Side-chain replacements in an antibody Fv against an acyl carrier protein

The target was an acyl carrier protein from an unclassified Pseudoclavibacter, possibly a single domain of it: MTQATRSAIQASLIELVQDEFLDGDEELTHETPLLEWGVLKSIELTRLVNFIETEYRVRVPAEAVIAENMRDINAISSLVENLLAVPASK

The starting Fv, numbered sequentially along each chain, was: VH: QVQLQQSGAELARPGASVKLSCKASGYTFDRGWMNWVKQRTGQGLEWIGEINARDDLWYYNEKFKGKATLTADKSSSTAYMQLSSLTSEDSAVYFCTRPRALRGSVGHGLVYWGQGTLVTVSA VL: QAVVTQESALTTSPGETVTLTCRSSTGAVGDDYDANWVQEKPDHLFTGLIGGTSKRVPGVPARFSGSLIGDKAALTITGAQTEDEAIYFCALRHSNTLVFGGGTKLTVL

All structures and binding outcomes here were estimated by computation, and none was measured.

With VH p.Asp56Tyr + p.Arg103Tyr present, the predicted hold on the target stayed about the same. The replacements exchanged charged residues in CDR-H2 and CDR-H3 for aromatic ones. Neither design settled into a reliable pose, so there were no contacts to compare, and the starting design remained the reference.

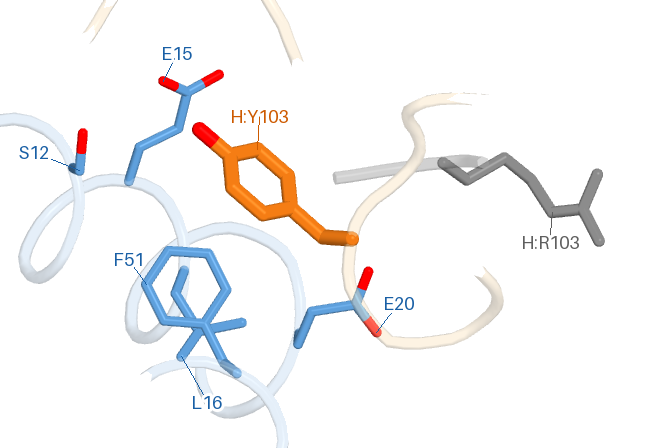
VH p.Arg103Tyr near target Ser12, Glu15, Leu16, Glu20 and Phe51, with the old binder overlaid on the new pose (old side chain gray, new orange, target residues blue). These views use one predicted model apiece and draw its polar contacts as dashes; only those that persist from model to model count as bonds in the text.

When VH p.Arg103Lys was tried, the reference remained the better predicted binder. Lysine kept the positive charge but lacked arginine's broad guanidinium group. With both poses uncertain, no contact could explain the decline, and the arginine stayed.

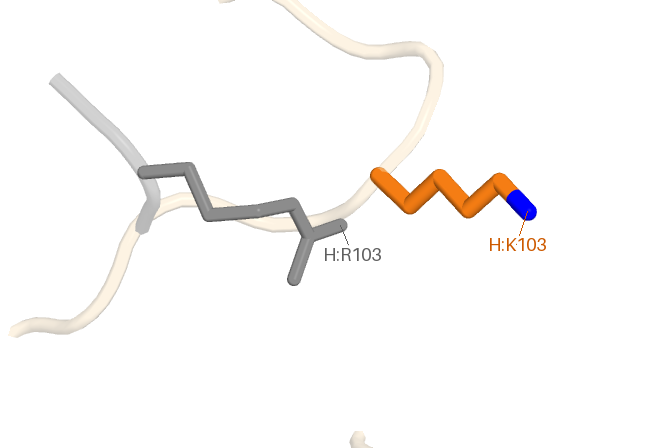
VH p.Arg103Lys, with the old binder overlaid on the new pose and no target residue near enough to draw.

VH p.Asn52His + p.Leu102Glu appeared to help binding in the prediction. A defined pose emerged, in which VH His52 in CDR-H2 packed against target Glu55 and hydrogen-bonded to it, a natural pairing of an imidazole donor with an acidic residue. VH Glu102 in CDR-H3 made no consistent contact. It could still have influenced its loop, so neither replacement could be credited alone. Both were carried forward in the new reference.

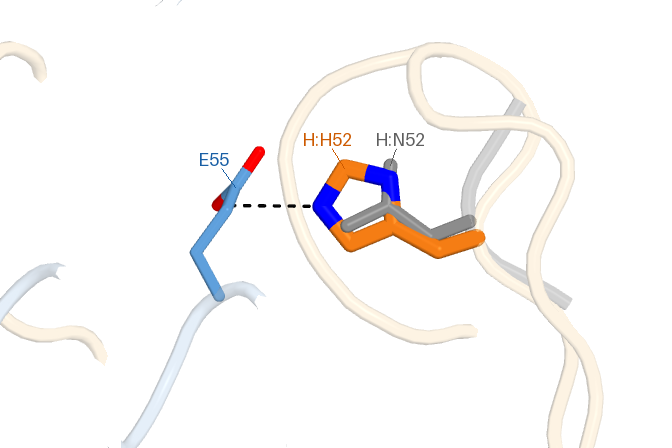
VH p.Asn52His beside target Glu55.

The model indicated that VH p.Gly107Ala left the interface about as strong as before. Glycine and alanine both only grazed target Thr54 from CDR-H3, so the added methyl group apparently had little to press against. Elsewhere, VH Leu57 lost contact with target Thr2. The reference was unchanged.

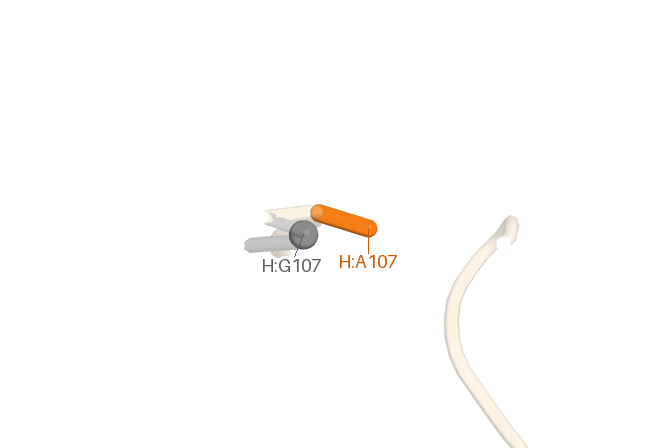
VH p.Gly107Ala, with no target residue within drawing distance.

With VH p.His108Asn in place, the expected grip on the target held roughly steady. The histidine had just brushed target Thr54, and the asparagine made no lasting contact. VH Val106 also left target Thr54, while VH Arg103 gained packing on target Leu16, and VL Asp32 and Ser95 gained backbone-mediated hydrogen bonds to target Arg59 and Arg57, respectively. These extra contacts brought no clear benefit, and the replacement was not kept.

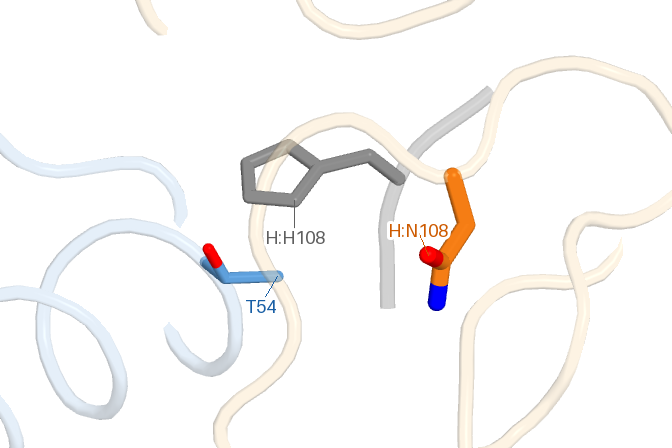
VH p.His108Asn near target Thr54.

Once VH p.Tyr59Arg was introduced, the reference was by far the better predicted binder. This CDR-H2 tyrosine had hydrogen-bonded to the backbone of target Tyr56 and packed against target Arg57. With arginine there, the pose became unreliable. The likely cause was the loss of a flat ring that also positioned a hydroxyl group, perhaps aggravated by placing one positive charge near another. The tyrosine stayed.

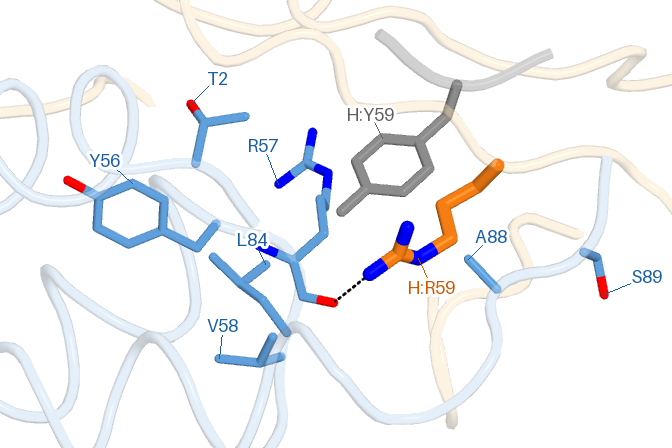
VH p.Tyr59Arg among target Thr2, Tyr56, Arg57, Val58, Leu84, Ala88 and Ser89.

VH p.Leu57Asn + p.Tyr59Glu looked very damaging to modelled binding. VH Leu57, also in CDR-H2, had rested against target Thr2, Gln3, Ala4 and Tyr56. Making it polar while removing the tyrosine ring left no dependable pose. Glutamate might have complemented target Arg57, but its charge did not rescue this variant. The damage could not be divided between the two replacements, and both were discarded.

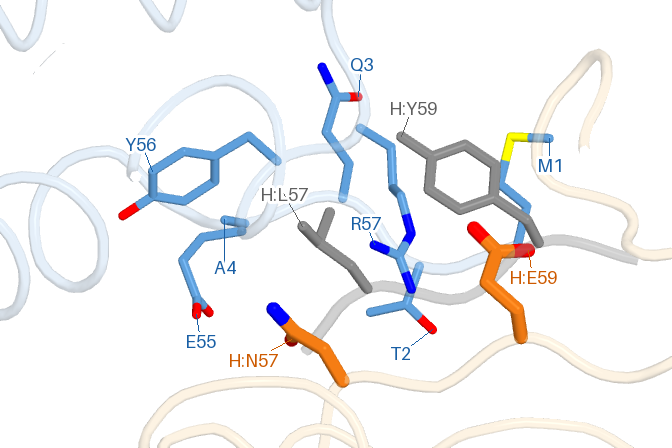
VH p.Leu57Asn + p.Tyr59Glu near target residues Met1 to Ala4 and Glu55 to Arg57.

According to the model, VL p.Asp32Ser left binding essentially intact. Neither side chain at this CDR-L1 position made a persistent contact, so removing the charge apparently cost little in this setting. The reference kept its aspartate.

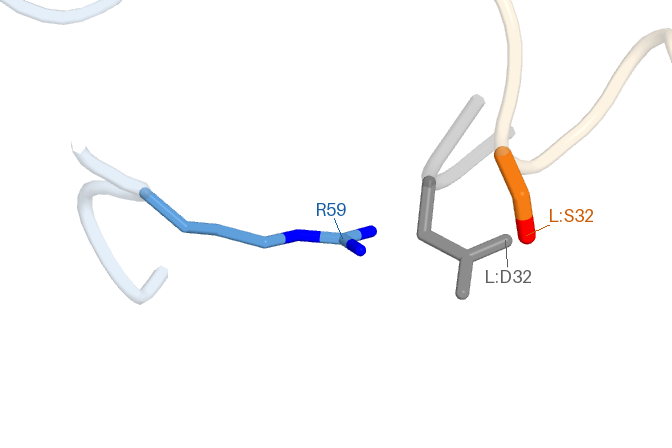
VL p.Asp32Ser near target Arg59.

With VL p.His94Tyr present, the predicted hold on the target tightened. The CDR-L3 histidine had made no stable contact, whereas the longer tyrosine packed against target Lys90, whose methylene chain suits an aromatic face. VL Asp32 also gained a backbone hydrogen bond to target Arg59, and VL Ser95 bonded to the backbone of target Arg57. Those two bonds had appeared with VH p.His108Asn without benefit, so the new packing probably mattered. This variant became the reference.

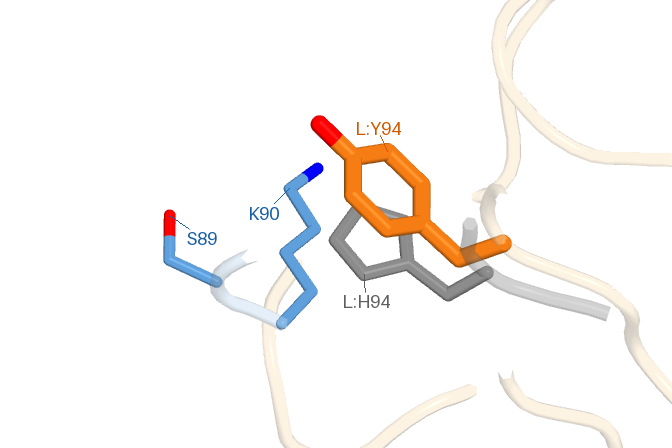
VL p.His94Tyr beside target Ser89 and Lys90.

When VL p.Asn96Thr was tried, it fell short of the reference in predicted binding. The CDR-L3 asparagine had packed against target Arg57, which the shorter, branched threonine hardly reached. The bond from VL Ser95 to that arginine's backbone disappeared, as did the packing of VH Arg103 on target Asp19. The loop seemed to need asparagine's reach, and the replacement was dropped.

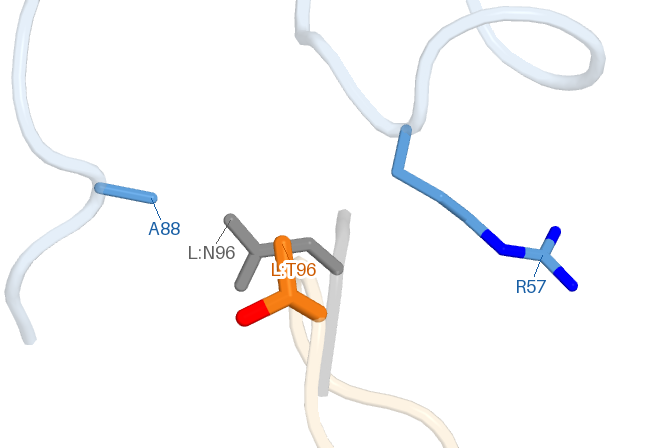
VL p.Asn96Thr near target Arg57 and Ala88.

VH p.Asp55Lys appeared to hurt binding in the prediction. The CDR-H2 aspartate had packed on target Glu55 and Tyr56, despite sharing the glutamate's negative charge. Lysine removed that mismatch, kept the packing and added a hydrogen bond to target Ser12. VH Arg103 gained a salt bridge with target Glu15, and VL Thr26 and Tyr33 reached target Lys90, while VH Arg54 lost its salt bridge with target Glu55. These contacts did not readily explain the decline, but charge reversal was evidently not enough. The reference stood.

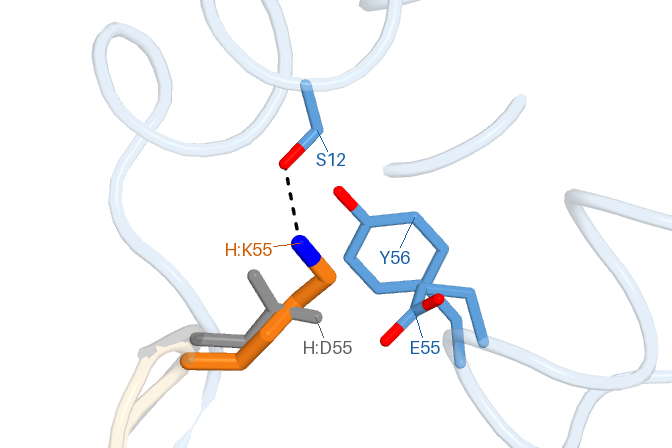
VH p.Asp55Lys with target Ser12, Glu55 and Tyr56.

The model suggested that VL p.Asp32Gln weakened the interface. In the current reference, the aspartate formed a salt bridge with target Lys90. Neutral glutamine preserved the backbone hydrogen bond to target Arg59 but lost that bridge, and VL Tyr94 no longer packed on the lysine. Serine had been tolerated before VL Tyr94 arrived, which suggested that the charge mattered once the lysine was engaged. The aspartate was retained.

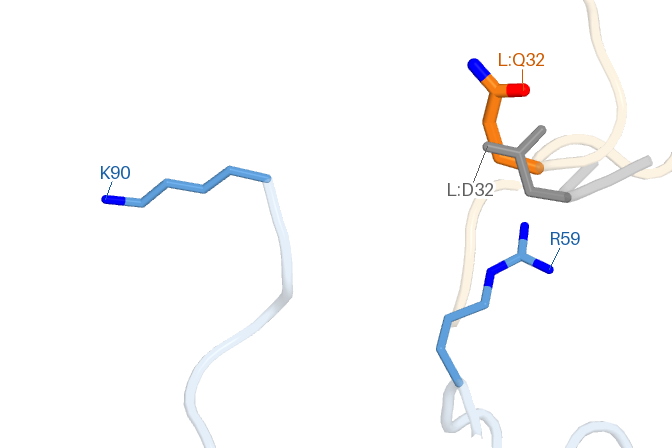
VL p.Asp32Gln near target Arg59 and Lys90.

With VH p.Leu57Val in place, the expected hold loosened sharply. Valine, one carbon shorter and branched nearer the backbone, kept contact with target Ala4 and Tyr56 but lost Thr2 and Gln3. VH Arg103 also lost its packing and salt bridge with target Asp19, and a new contact between VH Val106 and target Glu55 did not compensate. Leucine's length and shape, beyond its hydrophobicity, seemed to help seat the binder, and it stayed.

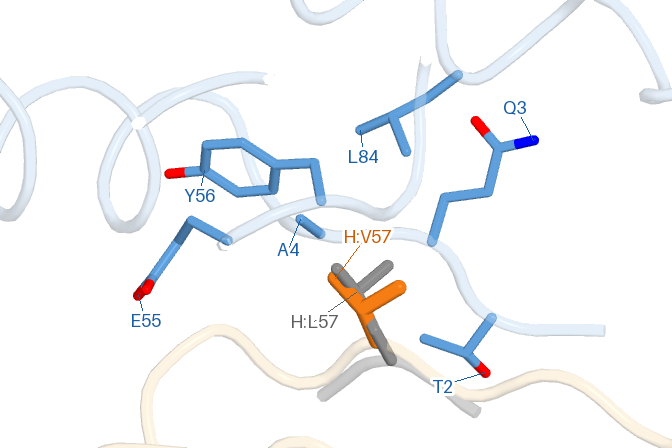
VH p.Leu57Val among target Thr2, Gln3, Ala4, Glu55, Tyr56 and Leu84.

When VL p.Tyr94Phe was tested, the reference again came out as the better predicted binder. Lacking only the hydroxyl, phenylalanine no longer packed on target Lys90, and both VL Ser95 and Asn96 lost their contacts with target Arg57. Since histidine had not held the lysine either, tyrosine's extra length or polar tip probably counted, although no hydrogen bond from it was identified. The tyrosine was kept.

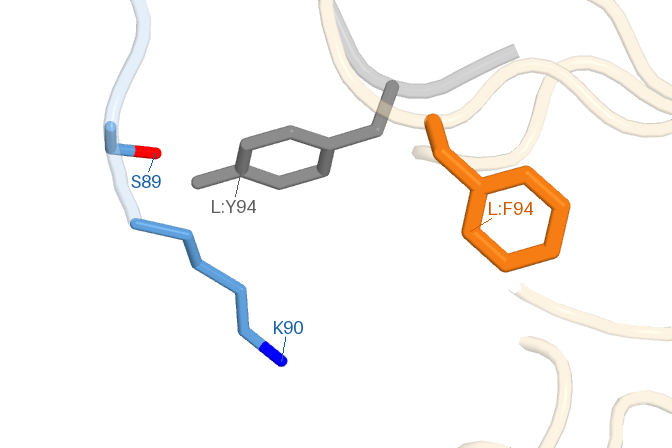
VL p.Tyr94Phe beside target Ser89 and Lys90.

VH p.Asp55Tyr appeared to help modelled binding greatly. Where aspartate had packed only on target Glu55 and Tyr56, tyrosine also covered Ala8, Ile9 and Ser12. It hydrogen-bonded to target Ser12, Glu55 and Tyr56, and through a backbone bond to target Thr5. VH Arg103 gained packing and a salt bridge with target Glu15, while VH His52 lost its contacts with target Glu55 and VH Trp33 its bond to the backbone of target Thr54. Lysine had also removed the charge mismatch and brought the Glu15 bridge, so the advantage probably came from a ring and hydroxyl spanning two target helices. This variant became the reference.

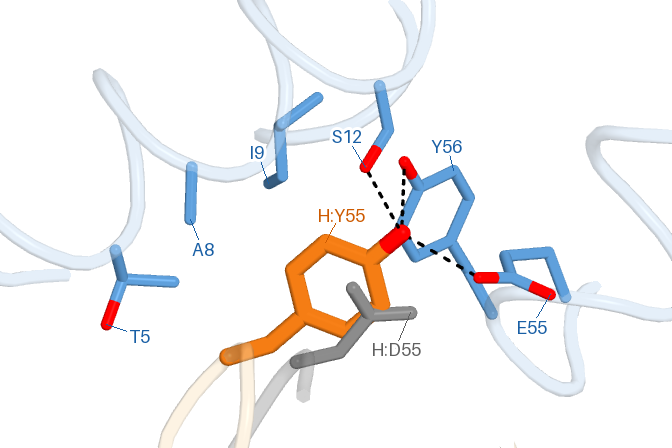
VH p.Asp55Tyr against target Thr5, Ala8, Ile9, Ser12, Glu55 and Tyr56.

The best design overall thus carried VH p.Asn52His + p.Asp55Tyr + p.Leu102Glu and VL p.His94Tyr. It had a confidently modelled interface and was predicted to bind far better than the starting Fv.

Its sequence was: VH: QVQLQQSGAELARPGASVKLSCKASGYTFDRGWMNWVKQRTGQGLEWIGEIHARYDLWYYNEKFKGKATLTADKSSSTAYMQLSSLTSEDSAVYFCTRPRAERGSVGHGLVYWGQGTLVTVSA VL: QAVVTQESALTTSPGETVTLTCRSSTGAVGDDYDANWVQEKPDHLFTGLIGGTSKRVPGVPARFSGSLIGDKAALTITGAQTEDEAIYFCALRYSNTLVFGGGTKLTVL

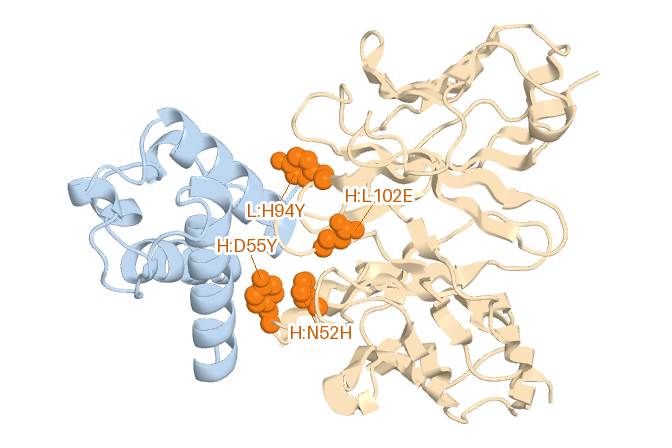
The whole final complex, with the target pale blue, the binder pale orange and the side chains that differ from the start as orange spheres.

The predictions favored an interface built around CDR-H2. They called for tyrosine at VH 55 to cover the surface between target Ser12 and Tyr56, and tyrosine at VH 59 to pack on target Arg57 and bond to the backbone of target Tyr56. They also preferred leucine at VH 57, which in the final pose rested on target Leu84. Further support came from VH Trp33 on target Tyr56 and Arg57, VH Val106 on target Phe51 and Thr54, and VH Glu50 in a salt bridge with target Arg57, although these three were never varied.

Around that core, the models paired VH Arg31 with target Glu15, and VH Arg103 with target Glu15 and Asp19. On the light chain they favored an acidic residue at VL 32 and tyrosine at VL 94 for target Lys90, with asparagine kept at VL 96. They argued against charged residues at VH 55 or 59, and against even conservative replacements such as valine at VH 57, lysine at VH 103, phenylalanine at VL 94 and threonine at VL 96. At the well-packed positions, this target appeared to reward side-chain reach and shape more than opposite charge alone.